Student: Which surface does the binder cover on this target, an alanine racemase C-terminal domain-containing protein from Bacteroidota?

Tutor: A patch of short helices and loops toward the end of the chain. All structures and binding outcomes here are computed predictions, not assay measurements.

Student: The target is MLQRPSVIATVRIGYADGYPRQLGNGIGHMWLHGQTAPVVGNVCMDMTMLDVTDLPAVQPGDGVEVFGDHISIQQVASWCHTITYEIMTGISQRVKRVYVEAE

The starting nanobody is QVQLVESGGGLVQAGGSLRLSCAASGSSERFLGMGWYRQAPGKERELVAAIDDLGNTKYADSVKGRFTISRDNAKNTVYLQMNSLKPEDTAVYYCNFFALTKYDGDYYIDEYWGKGTPVTVSS

A model of the two together, with the target as the first chain:
């Protein structure tokens, strides 16, 4: 199997915003362009990286679903091996829609 | 407009039991998470127990085996059965509810707190 170059998108959400560190290294996924994209690398304080190699051309400013209609908060809790209550206590803000950063 | 009303606190001797309850009033909102915190004088508020809408629970290590959390979804009420009480359980107990609200295509987490109910365990 040939390894191909990866396309990485950075989104402005990190563990300081309550995004669980456990979701790094391919465990967590976000939703954009009609597909899931896995988290790659560590969840950083203010930023998280997604592997968008298999998605249509991702541009800065594109909206990314952290949880909602396509990625349920119950799914996030399951990835973290915890209950939804703990995920909700970790996210103190009312809105968790994020956008691809320019890099 | 959502108000959380705790009841069931008070004074009890060590080894005794209390049952706390907390009901949401003024709302038909569906709550996904319910829990209890406590705060003793001079200490930080700590999670005691939590329960989600599927019935999954989590407990602080200090209360495992003695406390049981449960919920009644029809009444939007959470309960904490506290058995084998110890003086170190003395604190103000607060209930905490979370709802997930969808508005304009986005999801929001709304958090509610009760005013607290004091529990004193005498030796």
């Amino acid at each position: 199997m040939l390894q191909r170059p990866s396309v990485i998108a950075t989104v402005r959400i990190g563990y300081a915003d309550g995004y669980p560190r456990q979701l790094g290294n391919g465990i967590g996924h976000m939703w954009l362009h009609g597909q899931t994209a896995p988290v790659v690398g560590n969840v950083c304080m203010d930023m998280t990286m997604l592997d968008v190699t298999d998605l249509p051309a991702v541009q800065p400013g594109d909206g990314v679903e952290v949880f909602g209609d396509h990625i349920s908060i119950q799914q996030v809790a399951s990835w973290c091996h915890t209950i939804t209550y703990e995920i909700m206590t970790g996210i103190s803000q009312r809105v968790k829609r994020v956008y691809v950063e320019a890099e | 407009q959502v108000q959380l009303v705790e009841s069931g606190g008070g004074l009890v001797q060590a080894g005794g039991s209390l049952r706390l309850s907390c009901a949401a009033s003024g709302s038909s909102e569906r709550f996904l998470g319910m829990g209890w915190y406590r705060q003793a004088p001079g200490k930080e508020r700590e999670l005691v127990a939590a329960i989600d809408d599927l019935g999954n629970t989590k407990y602080a290590d200090s209360v495992k085996g003695r406390f049981t959390i449960s919920r009644d979804n029809a009444k939007n009420t959470v309960y904490l059965q506290m058995n084998s009480l110890k003086p170190e359980d003395t604190a103000v107990y607060y209930c905490n509810f979370f709802a997930l609200t969808k508005y304009d295509g986005d999801y929001y987490i709304d958090e509610y707190w009760g005013k607290g109910t004091p529990v004193t365990v005498s030796s």

Tutor: Numbering runs sequentially along each chain, not by an antibody scheme. Changed residues are the binder's, and the partners they touch are the target's. Each variant builds on the best design so far, the reference, and is compared with it.

Student: The start has no reliable pose, so its contacts are unknown. How do Lys102→His, Gly105→Glu and Tyr107→Leu, all in CDR3, affect binding?

Tutor: Predicted binding is essentially unaltered, and the start remains the reference. There is still no dependable pose to interpret.

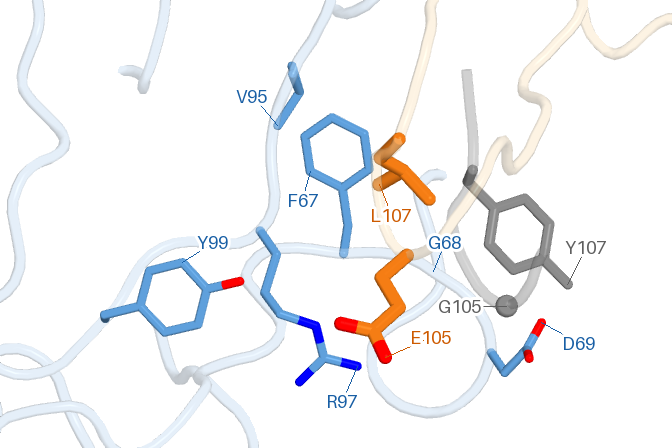
Tyr107→Leu and Gly105→Glu near target Phe67, Asp69, Val95 and Arg97, with old side chains gray, new ones orange and target residues blue. The close-ups each come from a single predicted structure, whose polar contacts are dashed; the text counts only contacts that most of the models share.

Student: True or false: with Gly33→Asp in CDR1, plus Leu100→Pro and Tyr107→Arg in CDR3, the binder no longer matches the reference.

Tutor: True, it is predicted to bind less well. Neither design docks convincingly, so contacts cannot explain why.

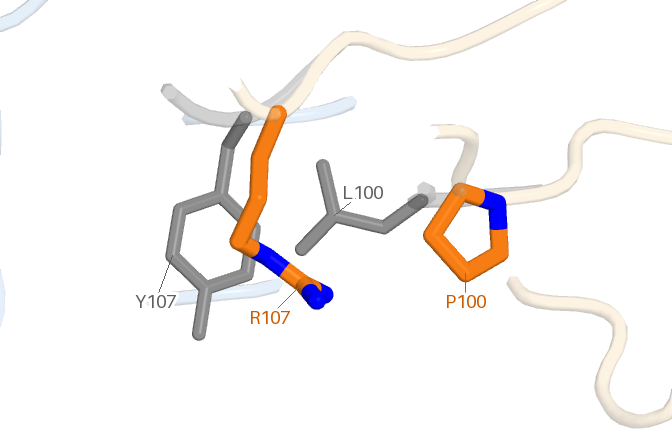
Tyr107→Arg and Leu100→Pro, with the old binder laid onto the new pose and no target residue close enough to draw.

Student: Do Phe98→Lys, Asp104→Arg and Asp106→Gln, all in CDR3, make a weaker or stronger partner?

Tutor: Stronger, the predictions say, and this becomes the reference. A credible pose appears. Lys98 lies against Tyr85, Met88 and Thr89, while Arg104 grazes Arg97. Gln106 rests on Arg94 and hydrogen-bonds to Arg97 and the Val95 backbone. Lysine's long stem and glutamine's amide plausibly suit these spots, though no single change can take the credit.

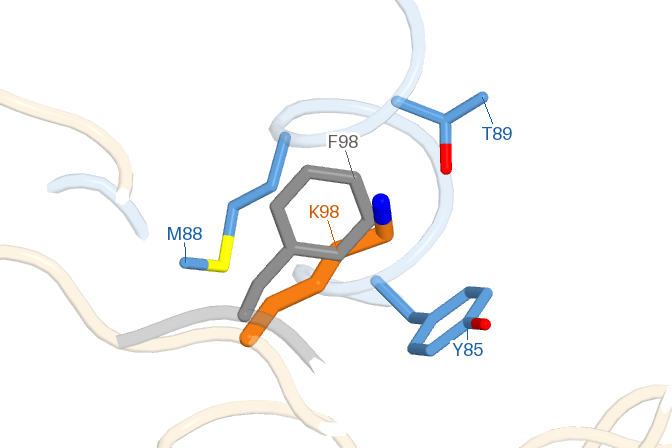
Phe98→Lys beside target Tyr85, Met88 and Thr89.

Student: Next come Leu32→Asn, Gly33→Ala and Tyr107→Gln. Leu32 touches Met88 and bonds through its backbone to Thr84, and Gly33 brushes Tyr85. Tyr107 contacts Gly68 and Val95, hydrogen-bonds to Asp69 and pairs backbones with Val95. Tighter, looser or the same?

Tutor: Much looser in the model, with no reliable pose. Even a methyl at 33 might crowd Tyr85, but any of the changes could be responsible.

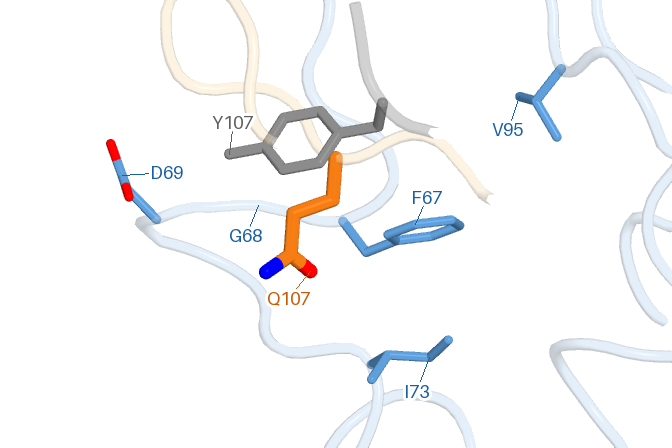
Tyr107→Gln near target Phe67, Gly68, Asp69 and Val95.

Student: Take Leu32→Asn again, with Gly35→Ala and Lys58→Ile. Gly35 in CDR1 skims Tyr85, and Lys58 in CDR2 forms a salt bridge with Glu86. I claim this beats the reference. Agree?

Tutor: Agreed, it is predicted to bind better and becomes the reference. Asn32 keeps the Met88 contact but loses the Thr84 bond. Ala35 presses against Tyr85, Ile58 meets Ile83, and the binder's Leu100 gains contact with Ile73. The added nonpolar packing seems to outweigh the lost salt bridge.

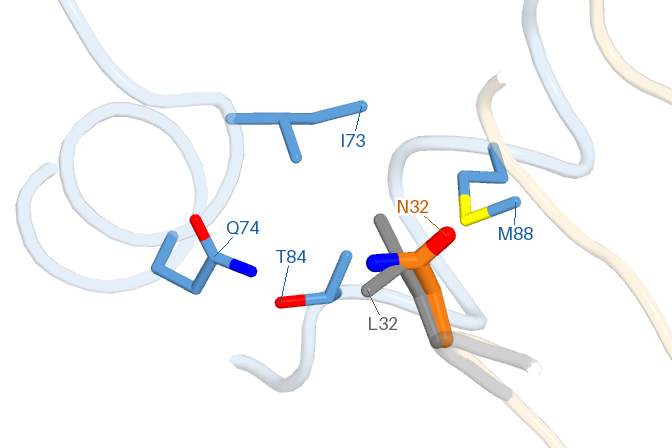
Leu32→Asn near target Gln74, Thr84 and Met88.

Student: What is the effect of Ala50→Trp, Tyr107→His and Ile109→Leu? Ala50 in CDR2 sits against Tyr85, and Tyr107 still bonds to Asp69 and Val95. Ile109 in CDR3 nestles among Met88, Ile91 and Val95, pairing backbones with Gln93.

Tutor: Predicted binding suffers badly, and the pose becomes uncertain. Tryptophan probably cannot fit where alanine meets Tyr85, and leucine's different branching may fit poorly at 109.

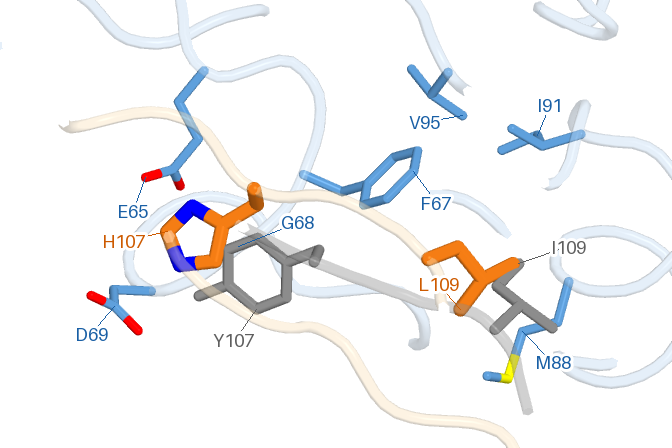
Tyr107→His and Ile109→Leu near target Asp69, Met88, Ile91 and Val95.

Student: Now Asn96→Tyr, Tyr107→Gln and Ile109→Val. Asn96, at the base of CDR3, touches and hydrogen-bonds to Tyr85; the others sit as before. True or false: this falls short of the reference.

Tutor: True, and by a wide predicted margin, with no settled pose. A ring at 96 may collide with Tyr85, while valine would fill less of the nonpolar patch at 109.

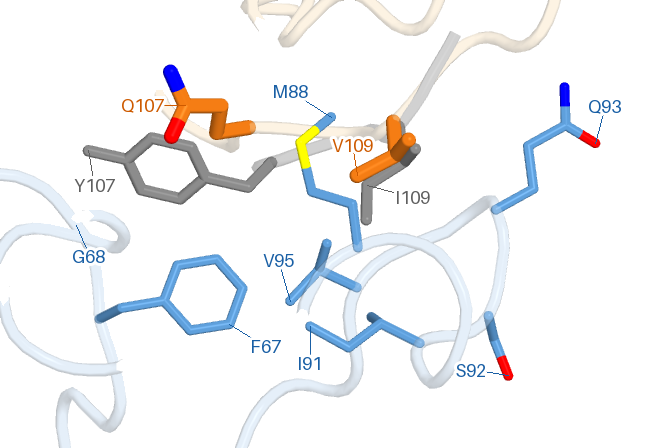
Tyr107→Gln and Ile109→Val near target Phe67, Met88, Ile91 and Val95, with the variant laid onto the earlier pose.

Student: What about Gly33→Leu, Lys102→Arg and Tyr107→Gln? Gly33 brushes Tyr85, while Lys102 forms a salt bridge with Asp69, Tyr107's partner too. Weaker or stronger?

Tutor: Far weaker, as modelled, and without a trustworthy pose. Arginine keeps the charge, so I suspect bulk at 33 more, although glutamine at 107 remains a possible cause.

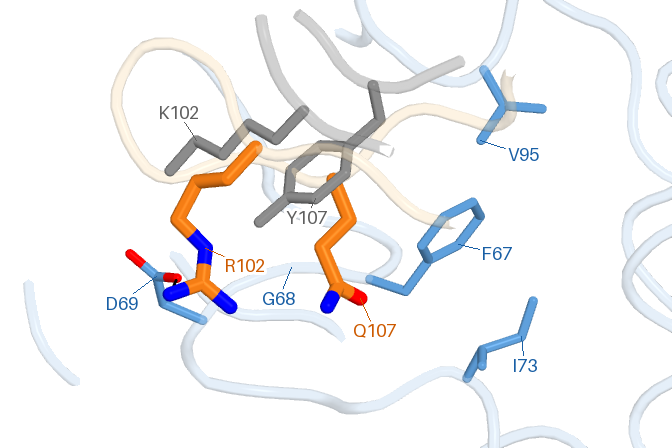
Tyr107→Gln and Lys102→Arg near target Phe67, Asp69 and Val95.

Student: Give a verdict on Asp52→Phe, Leu54→Phe and Gln106→Leu. In CDR2, Asp52 touches Ile83 and Thr84, bonding to the latter's backbone, and Leu54 touches Gln74. Gln106 engages Arg94, Val95 and Arg97.

Tutor: Much looser, by prediction, and no clear pose survives. The new side chains cannot hydrogen-bond, which probably hurts at 52 and 106.

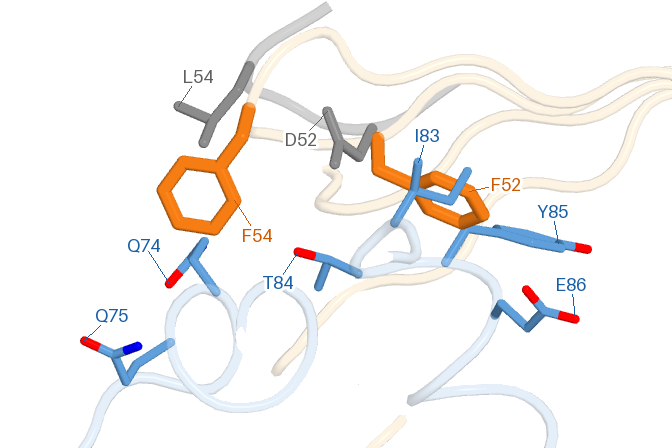
Asp52→Phe and Leu54→Phe near target Gln74, Ile83 and Thr84, with the variant laid onto the earlier pose.

Student: Consider Ile58→Val, Arg104→Gly and Tyr108→Pro. Ile58 contacts Ile83, Arg104 grazes Arg97, and Tyr108 in CDR3 lies on Arg94. I claim this binds better. Agree?

Tutor: I disagree; it is predicted to bind worse. Val58 still meets Ile83, and Gly104's backbone bonds to Arg97, but Pro108 makes no lasting contact. Gln106 shifts onto Arg97, losing both hydrogen bonds and its Arg94 contact. Proline or the flexible glycine may reshape this stretch of CDR3.

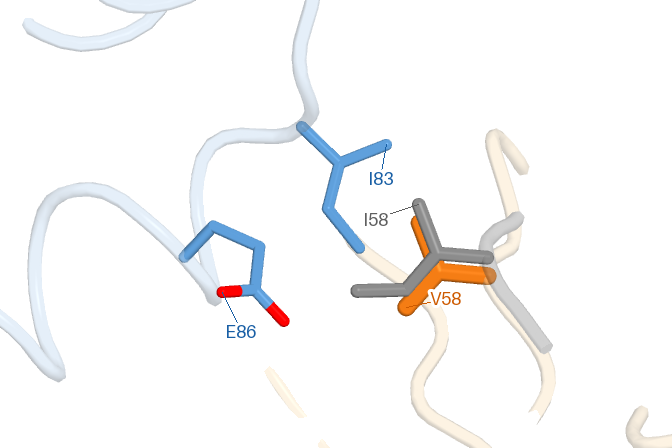
Ile58→Val beside target Ile83 and Glu86.

Student: How do Met34→Lys, Asn56→Asp and Lys98→Tyr affect binding? Met34 in CDR1 skims Tyr85, Asn56 in CDR2 touches Ile83, and Lys98 spans Tyr85, Met88 and Thr89.

Tutor: Expected binding drops steeply, leaving the pose unresolved. A rigid ring may not fit where lysine does. Position 34 also usually points into a nanobody's core, where a charge is costly.

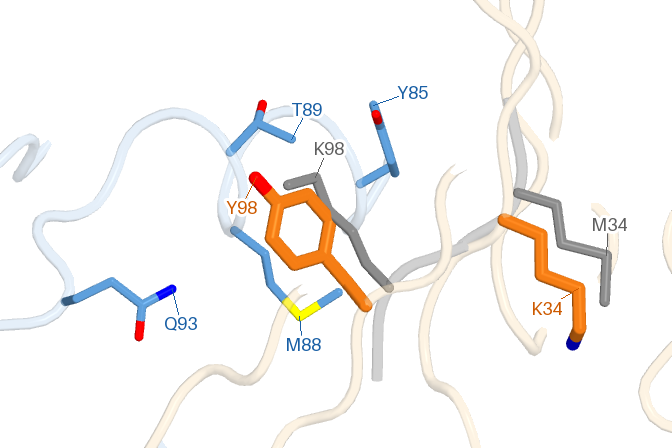
Lys98→Tyr and Met34→Lys near target Tyr85, Met88 and Thr89.

Student: Take Leu54→Gln, Ile58→Leu and Ile109→Tyr. The old residues contact Gln74, Ile83 and the Met88, Ile91 and Val95 patch, respectively. True or false: binding falls below the reference.

Tutor: True, it is predicted to bind far less well, with no firm pose. Tyrosine may overfill that patch. Leucine and valine fared badly there too, hinting that isoleucine's shape matters, though other changes always came along.

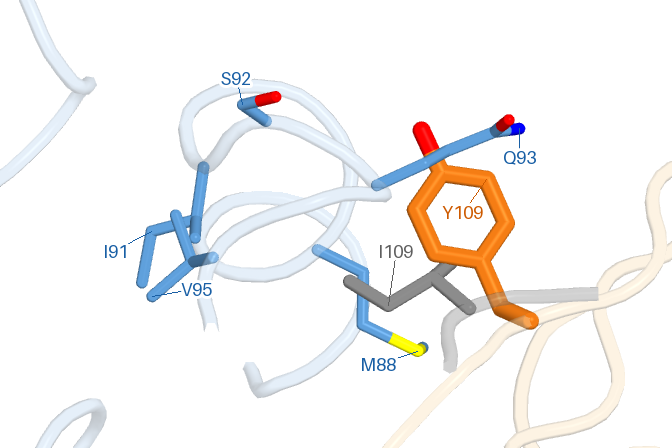
Ile109→Tyr among target Met88, Ile91, Gln93 and Val95.

Student: Next are Phe31→Thr, Asn56→Gly and Tyr107→Gln. Phe31 in CDR1 has no consistent contact, Asn56 touches Ile83, and Tyr107 engages Gly68, Asp69 and Val95. Weaker or stronger?

Tutor: Much stronger in the predictions, making it the reference. Thr31 hydrogen-bonds to Gln74, and Gly56 only brushes Ile83. Gln107 gives up Asp69 but keeps the Val95 contacts, touches Phe67 and bonds to its backbone. The binder loses Asn32's contact with Met88, Asp52's bond to Thr84 and Asp53's bond to Gln74.

Swapping an idle ring for a hydrogen-bonding threonine plausibly helps. Gln107 also appeared in three much poorer variants, so its companions evidently matter.

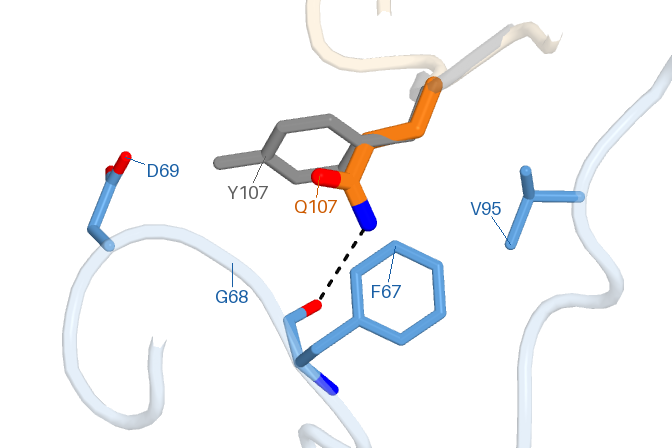
Tyr107→Gln beside target Phe67, Gly68, Asp69 and Val95.

Student: Your verdict on Ala50→Ile, Gly56→Met and Ala99→Val? Ala50 sits against Tyr85, Gly56 brushes Ile83, and Ala99 in CDR3 grazes Met88.

Tutor: Far looser, as computed, with no convincing pose. Every change adds bulk close to the target. As with tryptophan earlier, position 50 may simply lack room.

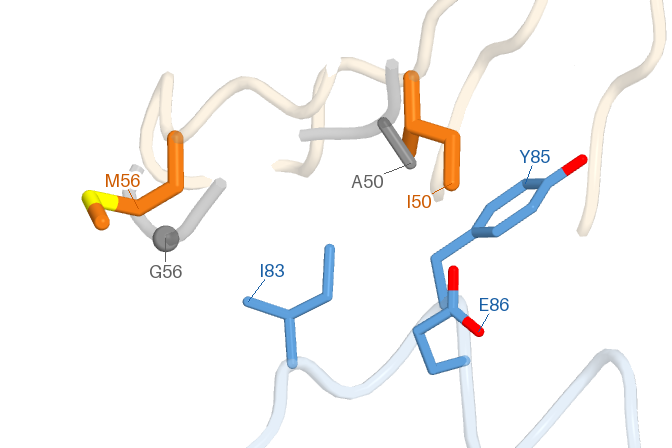
Ala50→Ile and Gly56→Met near target Ile83, Tyr85 and Glu86.

Student: Now Gly33→Ser, Ala35→Gly and Ile58→Ala. Gly33 skims Tyr85 and Met88, Ala35 presses on Tyr85, and Ile58 contacts Ile83 and Glu86. I claim an improvement. Agree?

Tutor: No, it is predicted to bind far worse, and the pose is unreliable. Trimming 35 and 58 presumably removes useful packing, while serine may crowd position 33.

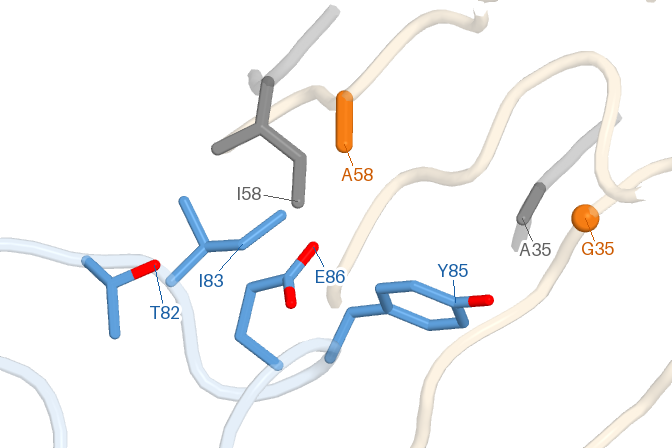
Ile58→Ala and Ala35→Gly near target Ile83, Tyr85 and Glu86.

Student: What follows from Met34→Lys, Lys98→Phe and Gln106→Asp? Met34 skims Tyr85, and Lys98 spans Tyr85, Met88 and Thr89. Gln106 now hydrogen-bonds to Arg94 as well as Arg97 and the Val95 backbone.

Tutor: Modelled binding suffers greatly, with no dependable pose. Two changes restore starting residues, consistent with lysine and glutamine fitting better. However, both variants that replace Lys98 with a ring also carry Lys34, so those effects cannot be separated.

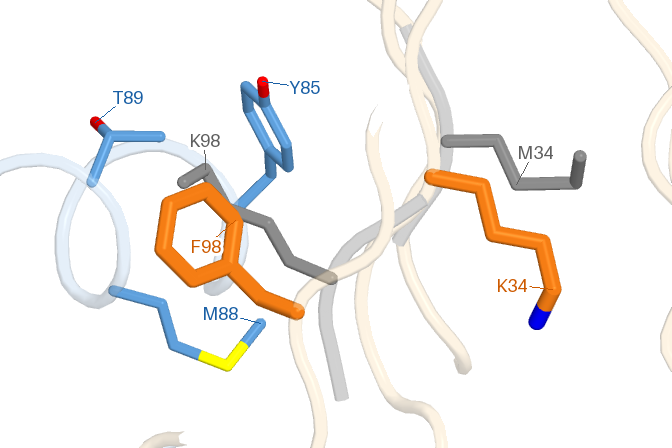
Lys98→Phe and Met34→Lys near target Tyr85, Met88 and Thr89.

Student: Consider Thr31→Phe, Gln106→Asp and Glu111→Ser. Thr31 bonds to Gln74, Gln106 holds Arg94, Val95 and Arg97, and Glu111 in CDR3 has no regular partner. True or false: this binds less well than the reference.

Tutor: True, far less well by prediction. Asp106 forms salt bridges with both arginines but loses the Val95 backbone bond. Phe31 and Ser111 make no stable contact, although Asn32 regains Met88. Matching charges apparently cannot make up for the lost hydrogen bonds at 31 and 106.

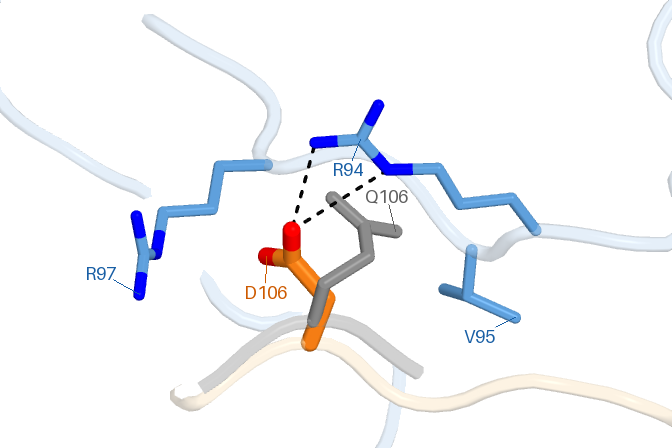
Gln106→Asp beside target Arg94, Val95 and Arg97.

Student: Which design is best overall?

Tutor: The one that adds Phe31→Thr, Asn56→Gly and Tyr107→Gln to the earlier Phe98→Lys, Asp104→Arg, Asp106→Gln, Leu32→Asn, Gly35→Ala and Lys58→Ile. It has a confident interface and is predicted to bind far better than the start.

Its sequence is QVQLVESGGGLVQAGGSLRLSCAASGSSERTNGMAWYRQAPGKERELVAAIDDLGGTIYADSVKGRFTISRDNAKNTVYLQMNSLKPEDTAVYYCNFKALTKYRGQQYIDEYWGKGTPVTVSS

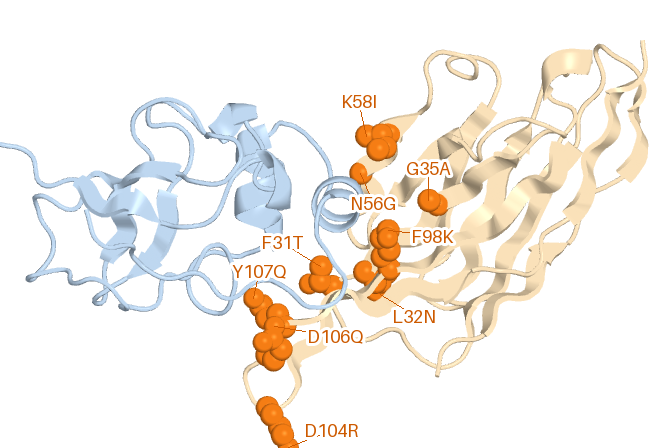
The whole final complex, with the target pale blue, the binder pale orange and side chains that differ from the start as orange spheres.

Student: So what does this target want from a binder?

Tutor: Around target Tyr85, the predictions favor small residues, Gly33, Ala35 and Ala50, with hydrogen bonds from Asn96 and framework Tyr37, and the flexible Lys98 alongside. They favor isoleucine at 58 against Ile83, and at 109 against Met88, Ile91 and Val95.

In CDR3, they favor Gln106 and Tyr108 at the target's arginines, with backbone pairing from Gln107 to Val95 and from Ile109 to Gln93. Lys102 supplies a salt bridge to Asp69, and CDR1's Thr31 a hydrogen bond to Gln74.

They disfavor bulk near Tyr85, lysine at 34, proline at 108, and leucine or aspartate at 106. Since the changes always came in groups, each of these preferences remains an inference.